Target, an S24 family peptidase from a Gammaproteobacteria bacterium: MDGCANNEPYALQVTDSSMEPEFPKGCVIISEPNGVLENGCYVIGSDGGELVFRQLLIDDRGWRLHALQGDHADIPIDGPEAIRGRVVQRAGKSRKDRKAYL

Starting design, an 87-residue minibinder: GPNIEPLNKFDALFLIIEYIYKIIEAGISEKDKKELLEEALELIKKLEKVFGEDNDEADLKAYYVRLFKEFLKFQDKVEDVIEEYKQ

Here is the predicted structure of the unmutated complex.
Amino acid sequence: MDGCANNEPYALQVTDSSMEPEFPKGCVIISEPNGVLENGCYVIGSDGGELVFRQLLIDDRGWRLHALQGDHADIPIDGPEAIRGRVVQRAGKSRKDRKAYL
Amino acid sequence: GPNIEPLNKFDALFLIIEYIYKIIEAGISEKDKKELLEEALELIKKLEKVFGEDNDEADLKAYYVRLFKEFLKFQDKVEDVIEEYKQ
Repeated sequence: MDGCANNEPYALQVTDSSMEPEFPKGCVIISEPNGVLENGCYVIGSDGGELVFRQLLIDDRGWRLHALQGDHADIPIDGPEAIRGRVVQRAGKSRKDRKAYL
Repeated sequence: GPNIEPLNKFDALFLIIEYIYKIIEAGISEKDKKELLEEALELIKKLEKVFGEDNDEADLKAYYVRLFKEFLKFQDKVEDVIEEYKQ
């Protein structure tokens, strides 16, 4: 059904600038569906049935999906069920553009 | 709105082609060029096999992740070989 139901990592391309400068538009990210979720990690989440790439914030206000660019409002979510995977790697056109997130 | 999409077949192919140009232009031996270009061709063949199969989209996503990991190993090998010639 959806790709988050299996245990395979996903390779996704970032299509906008909402997560710049850390994730430039066009970079490739690798998401793992069973990654550990913690405040500040990067995730694929669900917003109204659509998948979005954001930073996960967890604090006394609850869980929310945060864009690194300030012109996007935070998206409140009910908890880990809205998360489809944790981003564990960024990749680009060269080896020097790689970064691990663990 | 959504700001991600699955890595599509044409973007994957483009990544391999970019490395083919890098290999051709590199100041490395013809033997090394041949070996690296053969690996690039094998990656393209694997990508083309995916296109020729009647798979649902979830299976394609899992296969693309495995192929992308193979591409990263290829990228490492190409850059290692080129770096050796700079020493």

The site has a strand edge, a hydrophobic face and a basic tail. The binder's short N-terminal strand pairs with the edge, from target Ala11 to Thr15. Its third helix crosses target Val28, Ile30 and Ala91, then meets the tail at Lys93, Arg95 and Arg98. Every structure here, and every gain, loss or tie, is computed rather than measured.

Each candidate is compared with the baseline, the best design up to that point.

## Candidate 1: p.Asp76His

Asp76, in the binder's third helix, forms salt bridges with target Arg95 and Arg98. With p.Asp76His, the binder is predicted to grip the target worse. No reliable bound structure emerges, so the new contacts are unknown. Histidine probably cannot replace a negative charge beside these arginines.

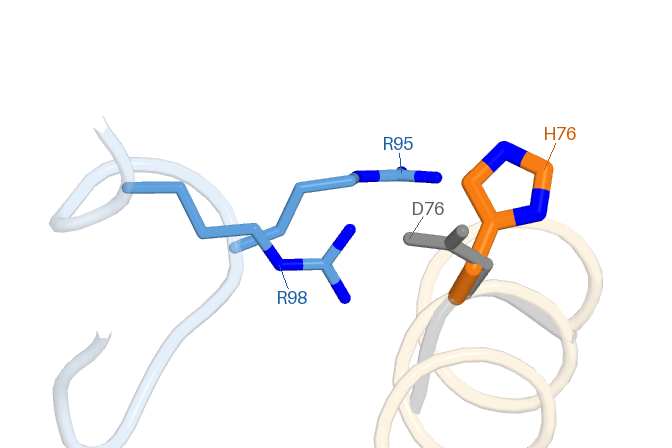
The p.Asp76His variant laid onto the earlier pose, with the old side chain gray, the new one orange, and target Arg95 and Arg98 blue. These views use one predicted model apiece and draw its polar contacts as dashes; the discussion ignores those that don't recur across predictions.

## Candidate 2: p.Ala12Met

Ala12, in the binder's first helix, makes no lasting contact with the target. With p.Ala12Met in place, predicted binding rises, and this becomes the baseline. Methionine makes no lasting contact either. It may improve the binder's internal packing, but the interface offers no explanation.

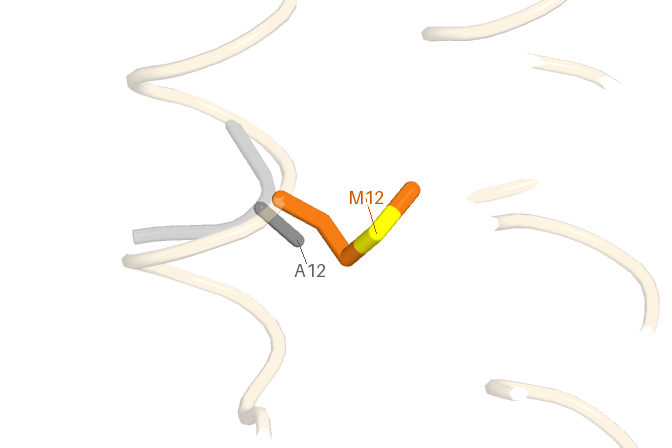
The p.Ala12Met swap, with no target residue near enough to draw.

## Candidate 3: p.Ile4Pro and p.Glu18Ser

Ile4, on the binder's strand, nestles among target Leu12, Val14, Ile44, Leu51 and Phe53. Glu18, in the first helix, forms a salt bridge with target Lys93. Assessed with both swaps, the binder is predicted to underperform the baseline.

Pro4 trades target Val14 for Val52, and Ser18 loses Lys93. Next door, binder Asn3 rearranges its hydrogen bonds, giving up its backbone pairing with target Thr15. Proline, which has no backbone NH, may distort the strand, though the two swaps are not separated here.

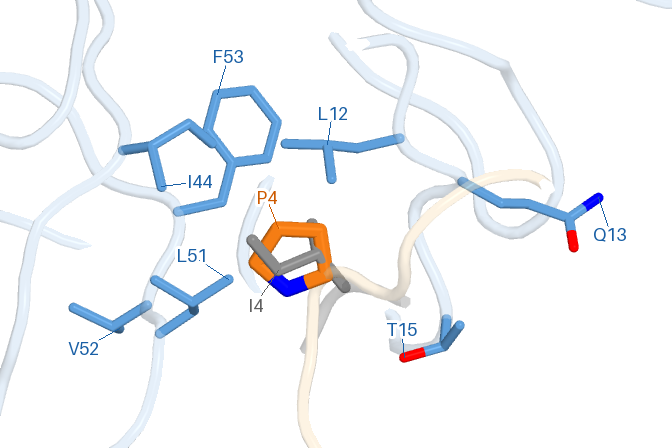
The p.Ile4Pro swap with target Leu12, Ile44, Leu51, Val52 and Phe53 among its neighbors.

## Candidate 4: p.Phe68Tyr

Phe68, in the binder's third helix, rests on target Val28, Ile30 and Ala91. The p.Phe68Tyr variant's affinity is estimated to be lower than the baseline's. Tyrosine keeps the same partners, while binder Ile4 loses target Leu51. The added hydroxyl is probably unwelcome on such a nonpolar patch.

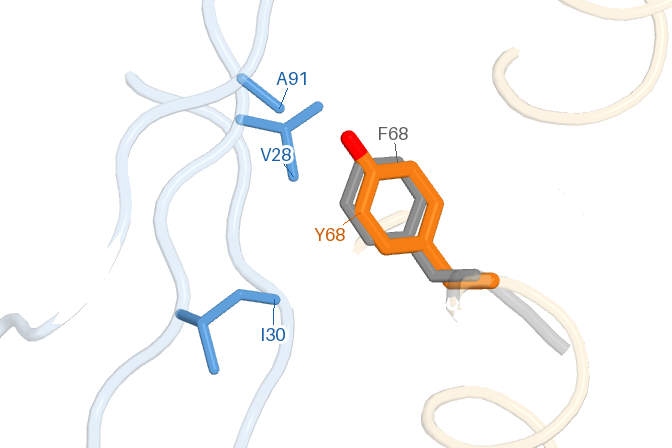
The p.Phe68Tyr swap beside target Val28, Ile30 and Ala91.

## Candidate 5: p.Glu5His and p.Phe10Gln

Binder Glu5 pairs its backbone with target Gln13 and leans on Thr15. Phe10, in the first helix, has no stable target partner. With both swaps, the binder is predicted to grip the target better, and both enter the baseline.

His5 keeps the old contacts, and Gln10 adds none. Binder Ile4 gains target Val52, while binder Gln75 loses a hydrogen bond to the Lys93 backbone. Shedding a negative charge near target Asp16 might help, but neither swap can be credited alone.

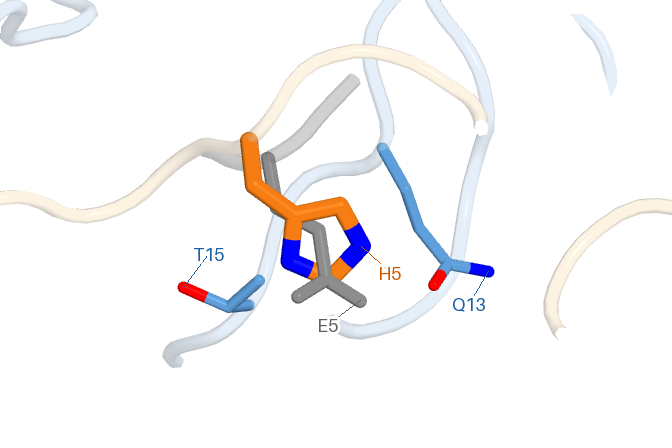
The p.Glu5His swap beside target Gln13 and Thr15.

## Candidate 6: p.His5Glu and p.Pro6Val

On the binder's strand, His5 meets target Gln13 and Thr15, and Pro6 touches Tyr10. With these swaps in place, predicted binding falls.

Glu5 preserves the backbone pairing, but Val6 contacts target Leu12 instead of Tyr10. Binder Ile4 loses Val52, and binder Gln75 regains its bond to Lys93. The returning charge or the lost tyrosine contact could be responsible.

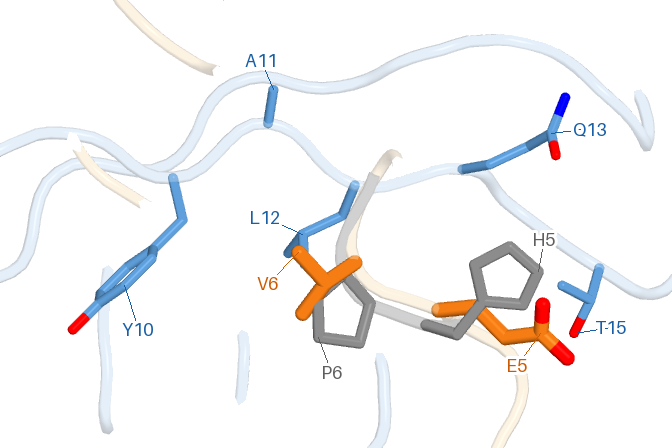
The p.His5Glu and p.Pro6Val swaps along target Tyr10, Ala11, Leu12, Gln13 and Thr15.

## Candidate 7: p.Tyr19Thr and p.Lys61Tyr

Tyr19, in the binder's first helix, hydrogen-bonds to the backbone of target Lys93. Lys61, in the third, lies against target Tyr10. Assessed with both swaps, the binder is expected to perform like the baseline, which stays.

Tyr61 still meets Tyr10, while Thr19 loses touch with the target. Binder Lys22 and Gln75 now bond to the Lys93 backbone, perhaps compensating, although a few nonpolar contacts disappear elsewhere.

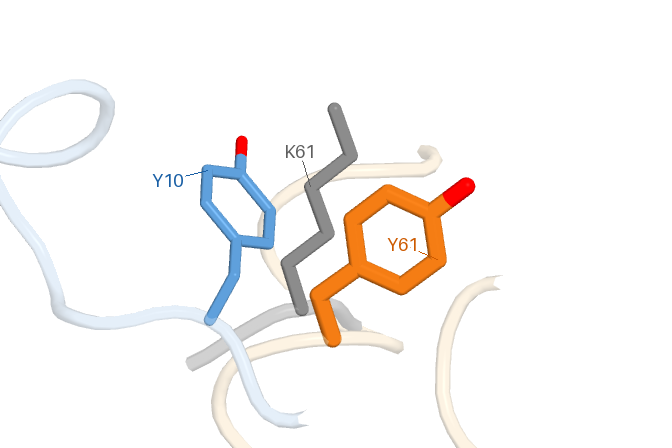
The p.Lys61Tyr swap beside target Tyr10.

## Candidate 8: p.Phe68Leu and p.Asp76Glu

Binder Phe68 covers target Val28, Ile30 and Ala91, and Asp76 pairs with Arg95 and Arg98. This variant's affinity is estimated to be lower than the baseline's.

Leu68 no longer reaches Ala91, though binder Leu72 now does. Glu76 keeps its salt bridges, but binder Glu79 loses its salt bridge and hydrogen bond to Arg95. Leucine may underfill the patch, or the longer acid may disturb the arginine network.

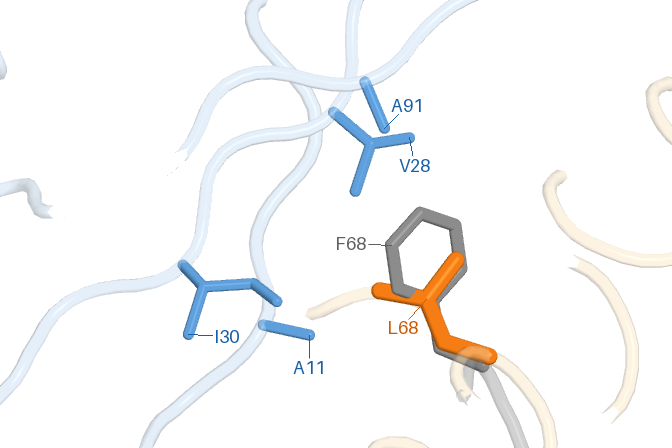
The p.Phe68Leu swap with target Ala11, Val28, Ile30 and Ala91.

## Candidate 9: p.Pro6Leu and p.Tyr19Leu

Binder Pro6 touches target Tyr10, and Tyr19 bonds to the Lys93 backbone. With both swaps, the binder is predicted to grip the target better, so both are carried forward.

Leu6 spans target Tyr10 and Leu12, whereas proline and valine each reached only one. Leu19 has no lasting target contact, but binder Gln75 picks up the backbone of Gly92 and Lys93. Fuller hydrophobic coverage at position 6 is a plausible reason, though that swap is not tested alone.

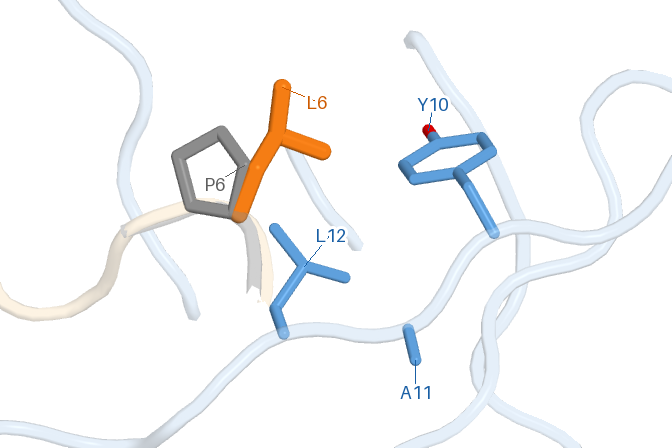
The p.Pro6Leu swap beside target Tyr10, Ala11 and Leu12.

## Candidate 10: p.Glu18Ser and p.Leu72Gln

Binder Glu18 now only grazes target Lys93. Leu72, in the third helix, lies against target Arg98 and hydrogen-bonds to it through its own backbone. With both swaps in place, predicted binding stays level, and neither is kept.

Ser18 likewise just brushes Lys93. Gln72 retains Arg98 and adds a hydrogen bond to target Gln89, which may be worth little more than the bonds to water it replaces.

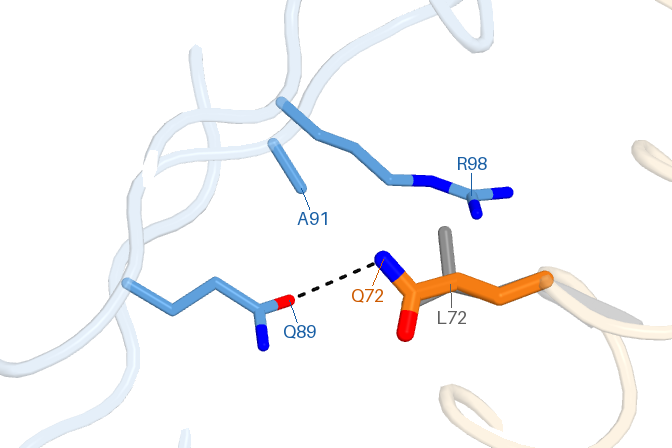
The p.Leu72Gln swap with target Gln89, Ala91 and Arg98.

## Candidate 11: p.Lys61His and p.Leu72Gln

Binder Lys61 contacts target Tyr10, and Leu72 contacts Arg98. Assessed with this pair, the binder is predicted to perform like the baseline, which is retained.

His61 keeps Tyr10 and adds a hydrogen bond to the target Ala11 backbone. Gln72 again finds Gln89, while binder Leu7 loses target Val28. The polar gains may simply offset the lost packing.

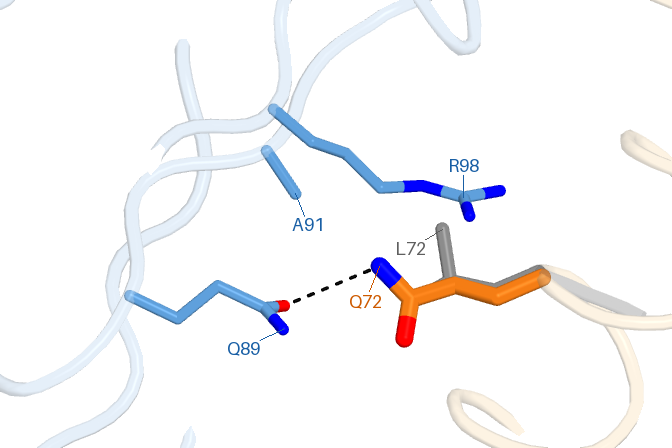
Target Gln89, Ala91 and Arg98 around the p.Leu72Gln swap.

## Candidate 12: p.Phe14Asp

Phe14, in the binder's first helix, does not consistently touch the target. The p.Phe14Asp variant's affinity is estimated to be close to the baseline's, and the swap is set aside. Aspartate stays clear of the target too, which probably explains why so drastic a change is tolerated.

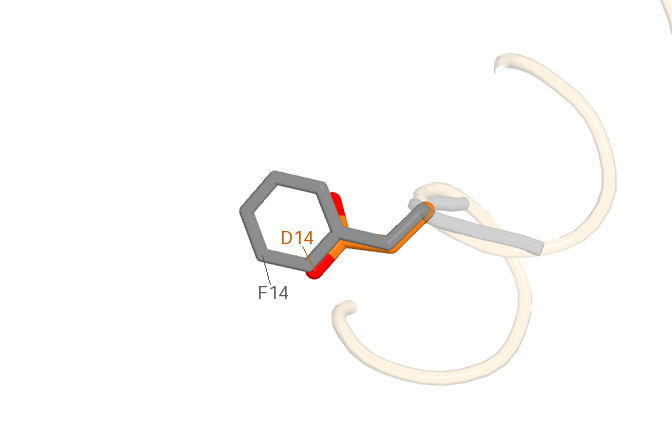
The p.Phe14Asp swap, with no target residue within drawing range.

## Candidate 13: p.Glu18Ser and p.Phe74Val

Binder Glu18 skims target Lys93, while Phe74, in the third helix, has no regular target contact. With both swaps, the binder is predicted to grip the target about the same, leaving the baseline unchanged.

Ser18 settles against Lys93, Val74 stays out of the interface, and binder Val65 gains target Ala11. This second tie involving Ser18 suggests that proline was the greater problem in candidate 3, although the baseline has changed since.

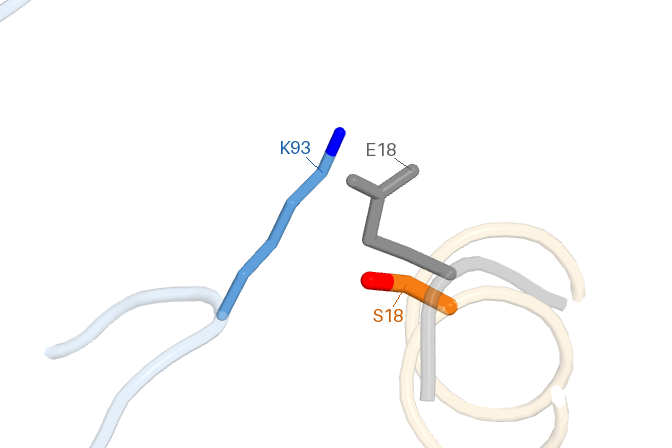
The p.Glu18Ser swap beside target Lys93.

## Candidate 14: p.Asn3Gln and p.Gln75Ala

Asn3, just before the binder's strand, hydrogen-bonds to target Thr15, Ser18 and the Phe53 backbone. Gln75, in the third helix, bonds to target Arg98 and the backbone of Gly92 and Lys93. With these swaps in place, predicted binding falls.

Gln3 keeps its predecessor's bonds and adds one to target Arg54. Ala75 loses its hydrogen bonds and scarcely reaches Arg98, and binder Leu72 also loses its bond to that arginine. The weakened hold on the tail is the likelier cause, though neither swap is isolated.

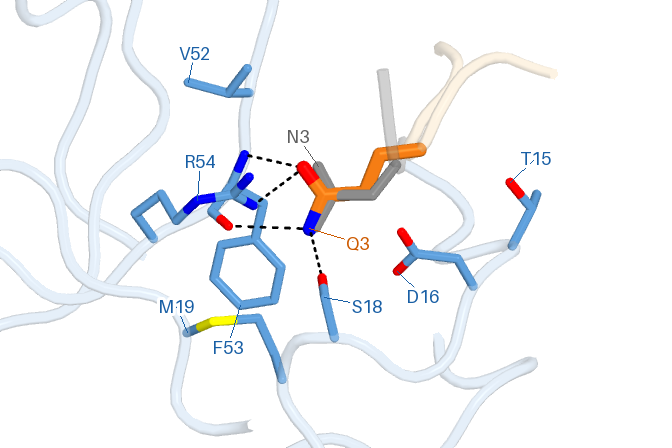
The p.Asn3Gln swap among target residues including Thr15, Asp16, Ser18, Phe53 and Arg54.

## Candidate 15: p.Leu72Gln

Binder Leu72 meets target Arg98 through both packing and a backbone hydrogen bond. Assessed with p.Leu72Gln alone, the binder is expected to perform like the baseline, so leucine stays. Gln72 preserves those contacts and again bonds to target Gln89. Leucine and glutamine seem interchangeable here, perhaps because the backbone bond is available to both.

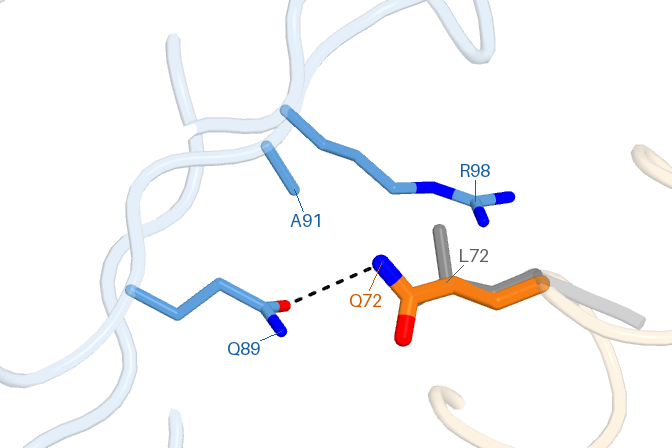
The p.Leu72Gln swap next to target Gln89, Ala91 and Arg98.

## Candidate 16: p.His5Glu and p.Leu15Gln

Binder His5 pairs with target Gln13 and touches Thr15. Leu15, in the first helix, makes slight contact with target Val28. This variant's affinity is estimated to be lower than the baseline's.

Glu5 keeps the same partners, and Gln15 only brushes target Gln13, Gly26 and Val28, so the contacts explain little. Both returns to Glu5 have fared worse, which hints at a preference for histidine, but each came with another swap.

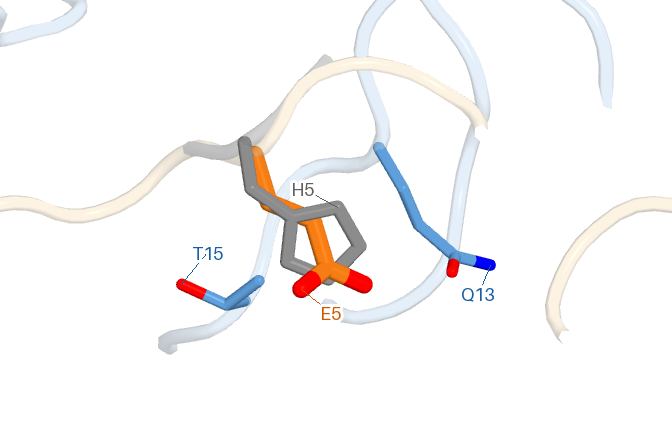
The p.His5Glu swap beside target Gln13 and Thr15.

## Candidate 17: p.Lys22Met and p.Glu84Tyr

Lys22, in the binder's first helix, hydrogen-bonds to target Ser94. Glu84, late in the third helix, has no persistent target contact. With both swaps, the binder is predicted to grip the target about the same, and the baseline stands.

Met22 gives up the bond and only skims Lys93 and Ser94, while Tyr84 remains outside the interface. That peripheral bond probably contributes little.

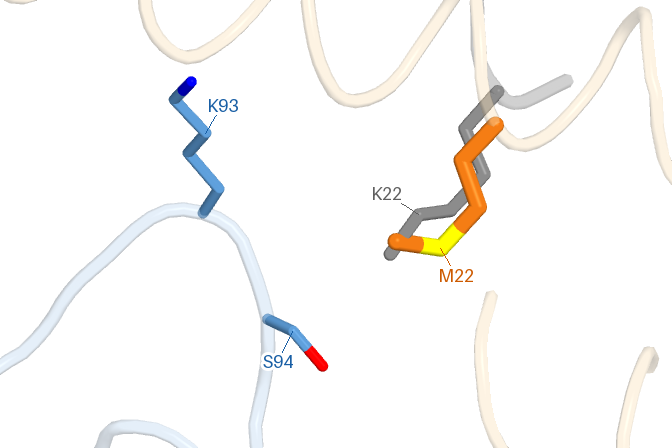
The p.Lys22Met swap beside target Lys93 and Ser94.

## What this target wants

The best design is candidate 9, carrying p.Glu5His, p.Pro6Leu, p.Phe10Gln, p.Ala12Met and p.Tyr19Leu. It is predicted to bind far better than the starting design, with a confidently modelled interface.

Final sequence: GPNIHLLNKQDMLFLIIELIYKIIEAGISEKDKKELLEEALELIKKLEKVFGEDNDEADLKAYYVRLFKEFLKFQDKVEDVIEEYKQ

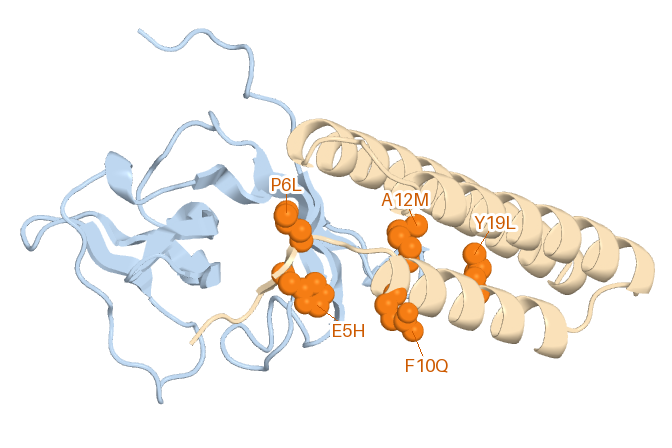
The final complex, with the target pale blue, the binder pale orange, and side chains that differ from the start as orange spheres.

Along the strand edge, the predictions favor keeping the backbone pairing made by binder residues 3, 5 and 7. Asn3 supplies polar bonds, Ile4 fills a hydrophobic pocket, and Leu6 covers target Tyr10 and Leu12. Proline at binder position 4 and glutamate at 5 look best avoided, although the evidence comes from paired swaps.

On the hydrophobic face, they favor a large, nonpolar ring at binder position 68, where even tyrosine's hydroxyl carries a predicted cost. At the basic tail, they favor Asp76, supported by binder Glu79 and Asp80, and a hydrogen-bonding side chain such as Gln75. Removing the charge at 76 looks harmful, and lengthening that acid or shortening Gln75 is suspect.

Binder positions 14, 18, 22, 61, 72, 74 and 84 appear tolerant of the swaps tried, and extra hydrogen bonds from 61 and 72 bring no predicted gain. Away from the interface, the predictions also favor Met12, so the binder's own structure may deserve attention alongside its contacts.